The target is flagellar protein FliL from Alteromonadaceae, possibly just one domain of it, with the sequence MLKGFLLVSVAVWLLATPELGHAQDEATRPTYAYVGLEPDIVTNYAGDNSNKLGYVRVTIEMMVADPSKILSIEHHMPLLRATAIEVFGAQPEDKIRSLTGREDIRRLLLQKFKDIMKRETGEDVIENIIFTKYLRQGG
The starting binder, a minibinder of 89 residues, has the sequence GEQEREEIRGFRDAFTIQYDRAVSKGALPLAVRTALSMAVFAAQFEPSLEAVASLYGLLERVSGVRDPLARRRLAEARRVVDRMERALQ

Backbone model:
């Protein structure tokens, strides 16, 4: 009789614990927001000679860990956009054309965006950026 | 081909949107930089007297810019449009 009560009690505890723990873990996961640097940015960049220009059109998405900071990012959007245009416009063609060069540009731009937001707001609010569209013409 | 023409139109439209947004936000140095890019793009891919007229209008709209670099870019953009006009005539 006493052993039967113990087995029932253990089974109830086993049924209740794993599923609740998994639901708790998902509820506490960070939910990132994505803020588009829209519309697309577009600029020429330096080609191999002065008579032949290349052009790039890029869609940039910013990953933000704290959604309450989205309004602050939107407030500084003109500065972030101007920075992106100047960064891409200063790149040599071989960086614009290559996957490694694209990653170098992404990291450079991410750091500049972090620095801008830190300077303007006192906080580092942008976690990451991605390029969701990357089109070239000319060059 | 039609695909290349569609891609060129896509870039032209993106430049136009970027220019209009820069003007609406009062970001005149950016508007001038974009207009210069538009001028060189049109000269390369879509030269026409219609483009010349449109580009002169864009450059006049931002002619009040005070930033020294932007003023140099504005002058360069005018030279590009002038050269395109002469080549078409």
């Amino acid at each position: 009789m006493l052993k039967g009560f113990l087995l029932v009690s253990v089974a109830v505890w086993l049924l209740a614990t794993p599923e609740l723990g998994h639901a708790q873990d998902e509820a506490t996961r960070p939910t990132y927001a994505y803020v588009g640097l829209e519309p697309d940015i577009v600029t020429n960049y330096a080609g191999d000679n002065s008579n032949k220009l290349g052009y790039v059109r890029v869609t940039i998405e910013m990953m933000v860990a704290d959604p309450s900071k989205i309004l602050s990012i939107e407030h500084h959007m003109p500065l972030l956009r101007a920075t992106a245009i100047e960064v891409f416009g200063a790149q040599p063609e071989d960086k614009i054309r290559s996957l490694t060069g694209r990653e170098d540009i992404r990291r450079l731009l991410l750091q500049k965006f972090k620095d801008i937001m830190k300077r303007e707001t006192g906080e580092d609010v942008i976690e990451n950026i991605i390029f969701t569209k990357y089109l070239r013409q000319g060059g | 081909g039609e695909q290349e023409r569609e891609e060129i139109r896509g870039f032209r439209d993106a430049f136009t949107i970027q220019y209009d947004r820069a003007v609406s936000k009062g970001a005149l140095p950016l508007a001038v930089r974009t207009a210069l890019s538009m001028a060189v793009f049109a000269a390369q891919f879509e030269p026409s007297l219609e483009a010349v007229a449109s580009l002169y209008g864009l450059l006049e709209r931002v002619s009040g810019v005070r930033d020294p670099l932007a003023r140099r870019r504005l002058a360069e953009a005018r030279r590009v449009v002038d050269r395109m006009e002469r080549a078409l005539q």
Every structure and every outcome described here was computed by a structure prediction model; none was measured in an assay.

The first candidate carried I17T+R21Q, two substitutions in the binder's helix 1. With them, the binder was predicted to bind the target more readily than the starting design, so it became the incumbent. Ile17 had rested against the target's Pro39, and Thr17 still did. Arg21 had also touched Pro39, but it sat close to the target's Arg81, which has the same charge. Gln21 kept the Pro39 contact and added side-chain hydrogen bonds to Arg81 and to the backbone of Glu38. Relief of the repulsion at Arg81 is a likely reason for the gain, though the two substitutions were not separated.

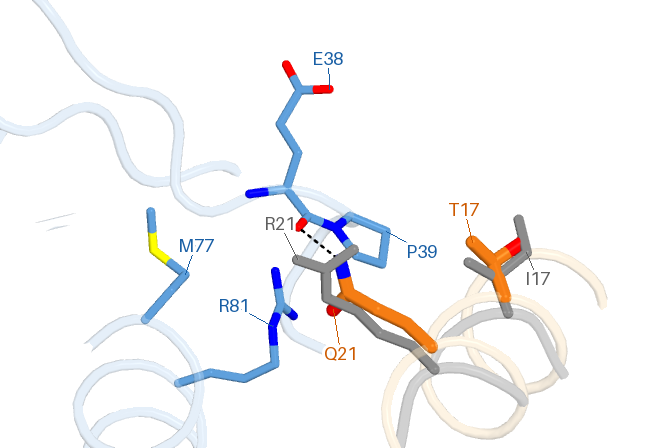
Close-up of I17T and R21Q, with the old side chains in gray, the new ones in orange and the target's Glu38, Pro39, Met77 and Arg81 in blue. These views use one predicted model apiece and draw its polar contacts as dashes; the discussion ignores those that don't recur across predictions.

The next candidate combined F11L+F15V, both in helix 1. The sequence containing them was predicted to bind the target far more loosely, and the incumbent stayed. Phe11 had lain against the target's Tyr55, Val56, Arg57, Leu135, Arg136 and Gln137, while Phe15 had covered Val42, Thr43 and Tyr55. The model gave no reliable placement for the changed binder, so its new contacts cannot be read. Both replacements are smaller and lack an aromatic ring, and the lost bulk probably mattered, but the pair does not show which position was to blame.

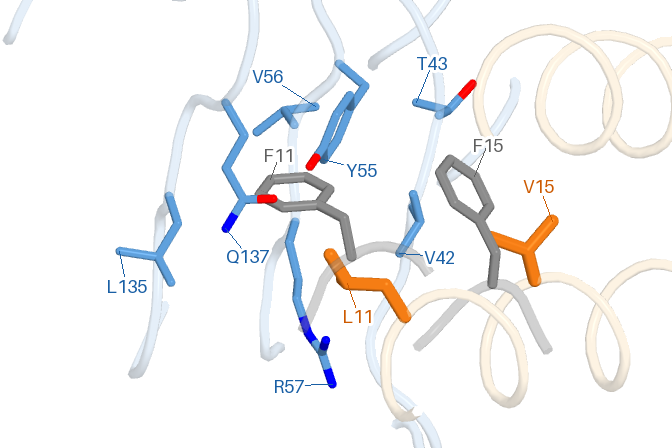
Close-up of F11L and F15V, with the target's Val42, Thr43, Tyr55, Val56, Arg57, Leu135 and Gln137.

T17E+L30E changed helix 1 and helix 2 together. Evaluated against the incumbent, this binder was predicted to bind more strongly, and it took over as the incumbent. Glu17 kept the contact with Pro39. Leu30 had packed against the target's Ala82 and Ile85; Glu30 held on to Ile85 and formed a salt bridge with Arg81. Elsewhere, the binder's Arg33 lost its hydrogen bonds to Thr43 and Asn44, while Gln44 and Arg73 gained some. The new pairing of opposite charges at Arg81 plausibly helped, although T17E came with it.

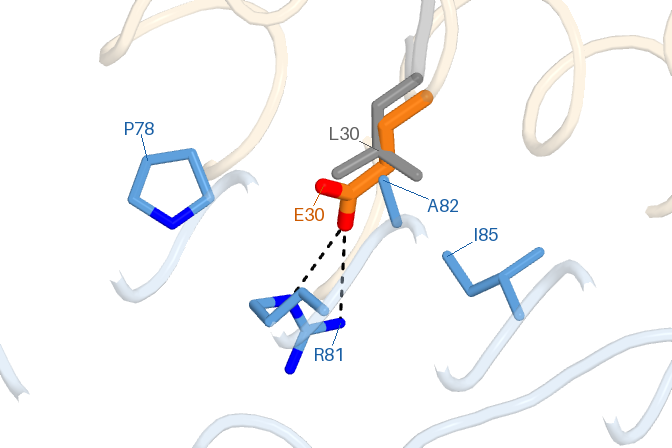
Close-up of L30E, with the target's Pro78, Arg81, Ala82 and Ile85.

V40Y was a single substitution in helix 2, and its predicted effect was favorable for binding. This candidate became the incumbent. Val40 had touched only the target's Leu53. Tyr40 kept that contact and also packed against Tyr55, to which the residue's backbone now made a hydrogen bond. The binder's Arg33 recovered its hydrogen bonds to Thr43 and Asn44, and Arg73 exchanged its bonds to Asn44 for a salt bridge with Glu86. The larger aromatic side chain probably helped by covering more of the target's surface.

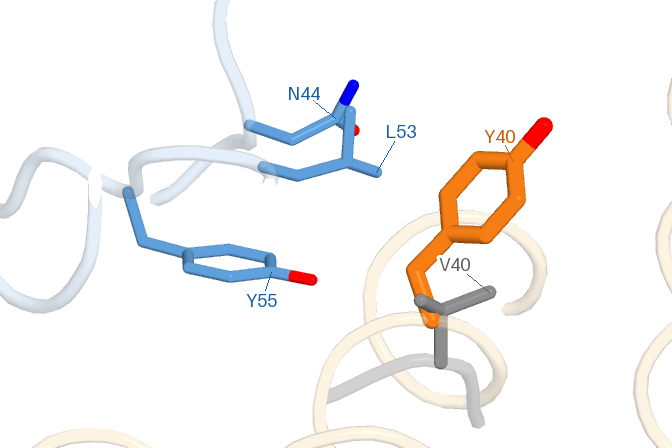
Close-up of V40Y, with the target's Asn44, Leu53 and Tyr55.

E17I+Y40F came next. The mutant was expected to bind the target about as the incumbent did, so it was not carried forward. Ile17 still met Pro39, and Phe40 reproduced Tyr40's contacts with Leu53 and Tyr55, including the backbone hydrogen bond. Tyr and Phe differ only by a hydroxyl group, which made no listed contact here; that may be why its removal changed so little.

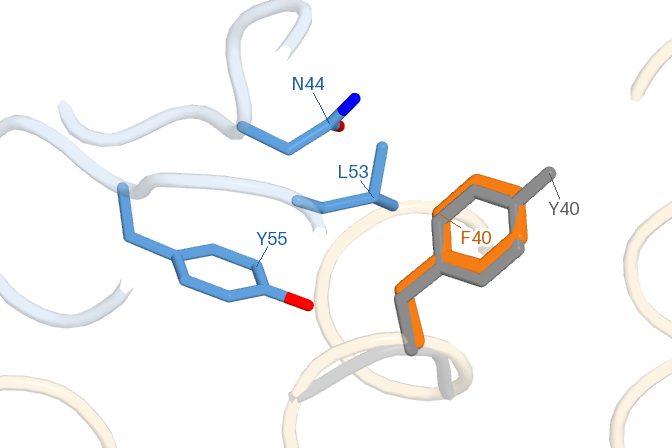
Close-up of Y40F, with the target's Asn44, Leu53 and Tyr55.

F41I+Q44R altered two helix 2 positions that face the target's Tyr55. Modelled in complex with the target, this variant was seemingly a weaker binder, and the incumbent stayed. Ile41 still packed against Tyr55 but lost the backbone hydrogen bond that Phe41 had made to it. Gln44 had used its side chain to hydrogen-bond with Tyr55 and with the backbone of Leu53; Arg44 only packed against Leu53. The lost hydrogen bonds may explain the decline, but the pair leaves the two positions' shares unknown.

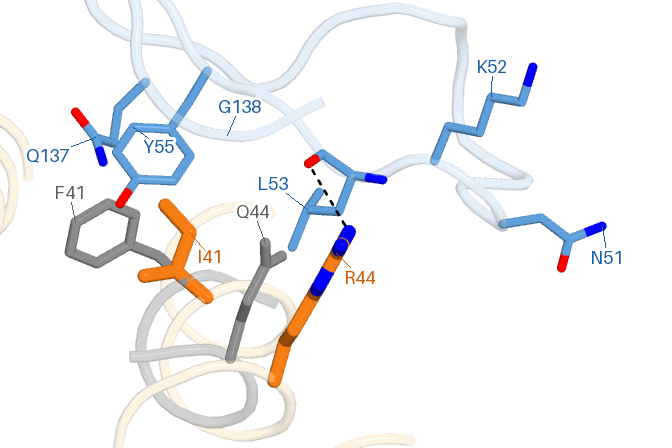
Close-up of F41I and Q44R, with the target's Asn51, Lys52, Leu53, Tyr55, Gln137 and Gly138.

F41Y tested position 41 alone. The binder was predicted to bind the target about as before, and the incumbent was kept. Tyr41 preserved both the packing against Tyr55 and the backbone hydrogen bond to it, and added packing and a hydrogen bond to the target's Gln137. That extra polar contact brought no visible benefit, perhaps because the aromatic ring already supplied what this position offers.

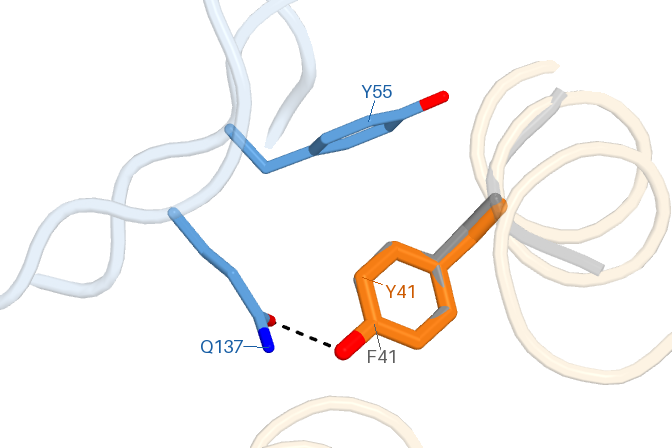
Close-up of F41Y, with the target's Tyr55 and Gln137.

V23I+F45G paired a helix 1 position with one in helix 2. The sequence containing them was predicted to bind with nearly unchanged tightness, so the incumbent stood. Residue 23 had no lasting contact with the target before or after. Phe45 had packed against Tyr55 and Gln137, and Gly45, which has no side chain beyond a hydrogen, touched neither. Losing a whole ring at so little cost suggests that position 45 contributes little, though V23I was present too.

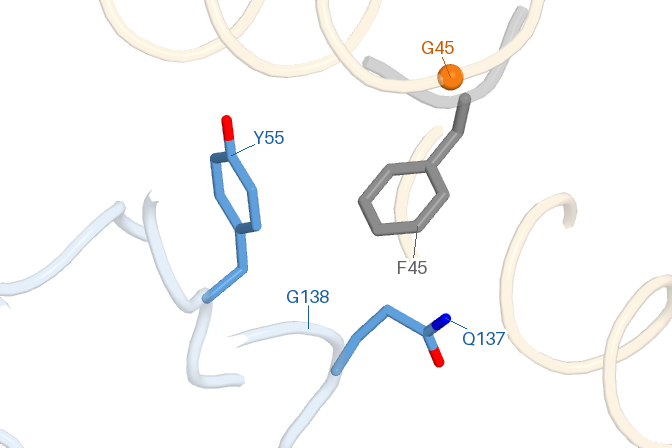
Close-up of F45G, with the target's Tyr55, Gln137 and Gly138.

F41L+F45Y returned to the same stretch of helix 2. This binder was predicted to bind about as strongly as the incumbent, which was retained. Leu41 kept the packing and the backbone hydrogen bond to Tyr55. Tyr45 still packed against Tyr55 but let go of Gln137, which the binder's Ile8 now touched. Some helix 1 contacts disappeared, including Gln21's hydrogen bond to the backbone of Glu38. Leu is still greasy and Tyr still aromatic, so both replacements probably remained suitable for packing on Tyr55.

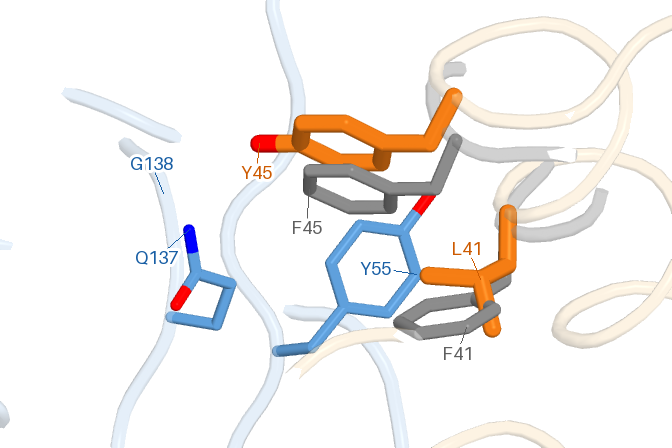
Close-up of F41L and F45Y, with the target's Tyr55, Gln137 and Gly138.

I8V+R73H joined a helix 1 edge position to one in helix 4. Its predicted effect was close to neutral for binding, and the incumbent remained. Residue 8 grazed the target's Gln137 in both versions. Arg73 had formed a salt bridge with Glu86, whereas His73 made no lasting contact. The salt bridge therefore seems to add little to the predicted binding, with the caution that I8V accompanied its loss.

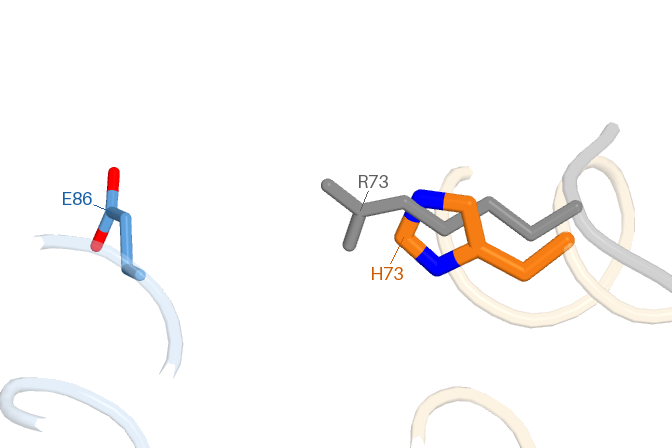
Close-up of R73H, with the target's Glu86.

F11Y+Q18D changed two helix 1 residues that both touch Val42. The mutant was expected to bind the target far less avidly than the incumbent, which stayed in place. Phe11 had packed against Val42, Tyr55, Val56, Arg57, Leu135, Arg136 and Gln137. Gln18 had hydrogen-bonded through its side chain to the backbone of Val42 and to Arg81, and had packed against Val42 and Ile85. No dependable new pose emerged. Asp is shorter than Gln and may not reach the same partners, but the added hydroxyl at position 11 could equally be at fault.

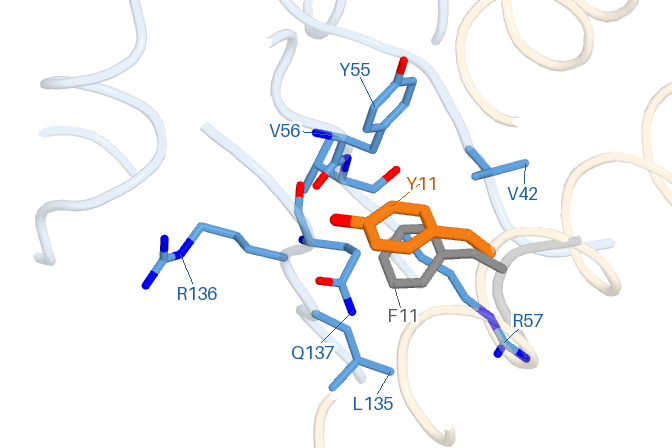
F11Y laid onto the earlier design's pose, with the target's Val42, Tyr55, Val56, Arg57, Leu135, Arg136 and Gln137.

Q18E+R33I again changed position 18, now with a helix 2 partner. The variant was seemingly a far weaker binder in the model's estimate, and the incumbent was kept. The contacts at stake were Gln18's, as just described, and Arg33's hydrogen bonds to Thr43 and Asn44. Once more the new pose was too uncertain to interpret. The side chain of Ile cannot hydrogen-bond, which is one plausible reason for the loss, but Q18E cannot be cleared.

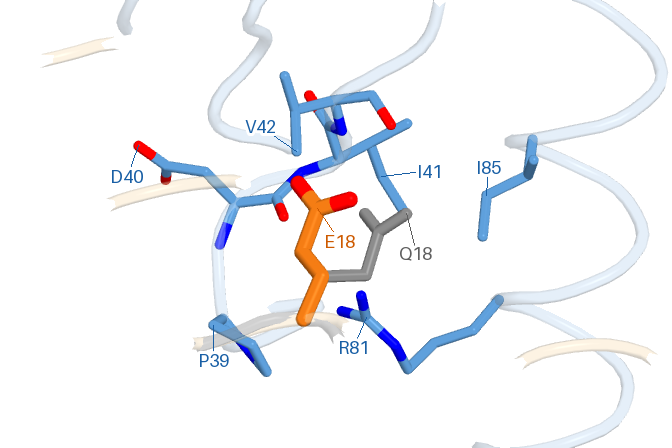
Q18E laid onto the earlier design's pose, with the target's Pro39, Asp40, Ile41, Val42, Arg81 and Ile85.

E4D+Q21F followed, both in helix 1. The binder was predicted to bind the target about as before, so the incumbent held. Glu4 had only brushed Gln137, and Asp4 lost even that. Gln21 gave up its hydrogen bond to the backbone of Glu38, while Phe21 packed against Pro39, Met77, Pro78 and Arg81. The wider packing may have offset the lost hydrogen bond.

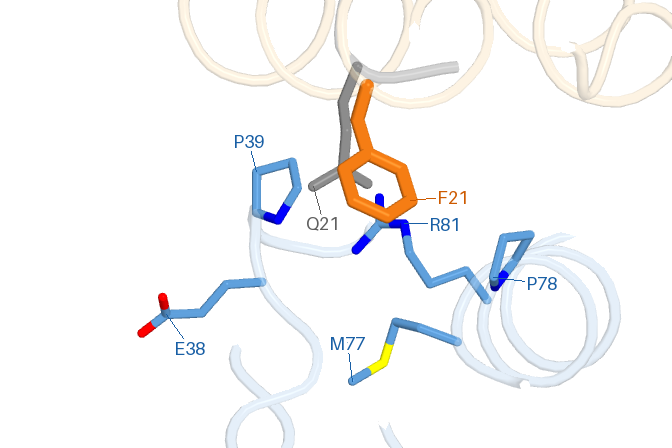
Close-up of Q21F, with the target's Glu38, Pro39, Met77, Pro78 and Arg81.

A14Y+Q18R placed two larger side chains in helix 1. The sequence containing them was predicted to bind the target far more loosely, and the incumbent stayed. Ala14 had fitted against Val42 and Arg57, and Gln18 had held its usual contacts. The model offered no trustworthy arrangement of the replacements. Tyr is much bulkier than Ala and may not fit where Ala14 sat, though Arg18, near the like-charged Arg81, could also have contributed.

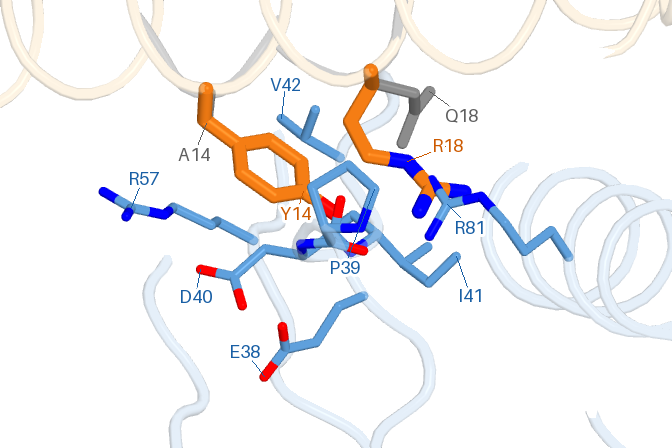
A14Y and Q18R laid onto the earlier design's pose, with the target's Glu38, Pro39, Asp40, Ile41, Val42, Arg57 and Arg81.

F45L examined position 45 by itself. This binder was predicted to bind about as strongly as the incumbent, which was not replaced. Leu45 still packed against Tyr55 and Gln137, although Gln18 lost its contact with Ile85 and Gln21 its hydrogen bond to Glu38's backbone. A greasy side chain without a ring apparently suffices here.

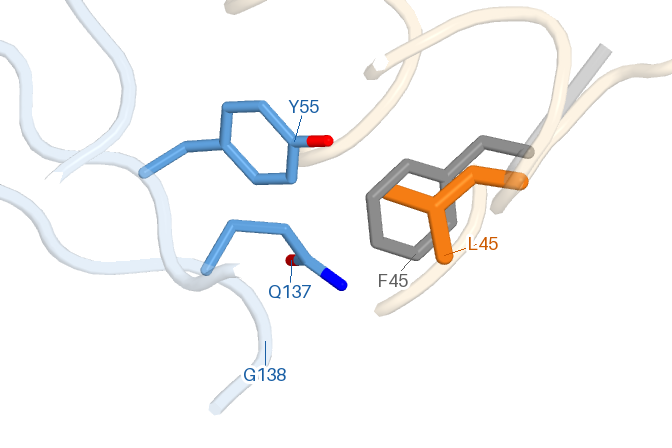
Close-up of F45L, with the target's Tyr55, Gln137 and Gly138.

F41L likewise stood alone. Its predicted effect was roughly neutral for binding, and the incumbent was unchanged. Leu41 kept both the packing and the backbone hydrogen bond to Tyr55. Around it, Tyr40 shifted its packing from Tyr55 to Asn44, and Gly10 lost its backbone hydrogen bond to Arg57. The contacts preserved at position 41 itself may account for the small effect.

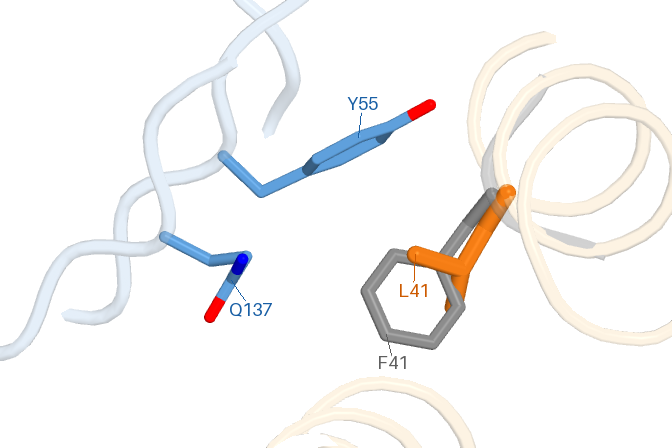
Close-up of F41L, with the target's Tyr55 and Gln137.

The overall best was therefore the candidate that introduced V40Y. It differs from the starting design by I17E+R21Q+L30E+V40Y and is predicted to bind far more strongly than that design. Its sequence is GEQEREEIRGFRDAFTEQYDQAVSKGALPEAVRTALSMAYFAAQFEPSLEAVASLYGLLERVSGVRDPLARRRLAEARRVVDRMERALQ

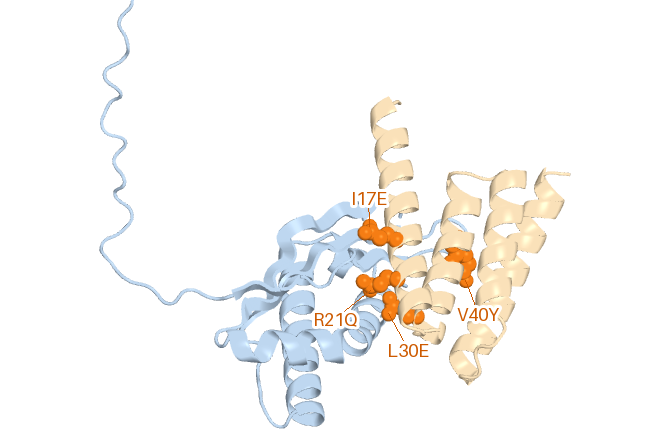
The whole final complex, with the target in pale blue, the binder in pale orange and the side chains that differ from the start shown as orange spheres.

For this target, the predictions favor a binder whose helix 1 keeps large aromatic residues at positions 11 and 15, a small one at 14 and Gln at 18. Every candidate that disturbed these positions fell far behind, but always with two substitutions at once, so their separate weights remain unknown. Asp, Glu and Arg all accompanied failures at position 18, which makes Gln the safest choice there.

In helix 2, an aromatic residue at position 40 is the clearest gain, since V40Y was tested alone; Phe appeared to serve as well as Tyr. Glu at 30 suits the target's Arg81, and Arg at 33 and Gln at 44 are best kept for their hydrogen bonds, though each of these three rests on paired evidence. Position 41 accepts Phe, Tyr or Leu. Positions 17, 21, 45 and 73 look more forgiving, so they are better places for variation. What the predictions advise against is positive charge beside Arg81, extra bulk at position 14 and trimming the aromatic residues at 11 and 15.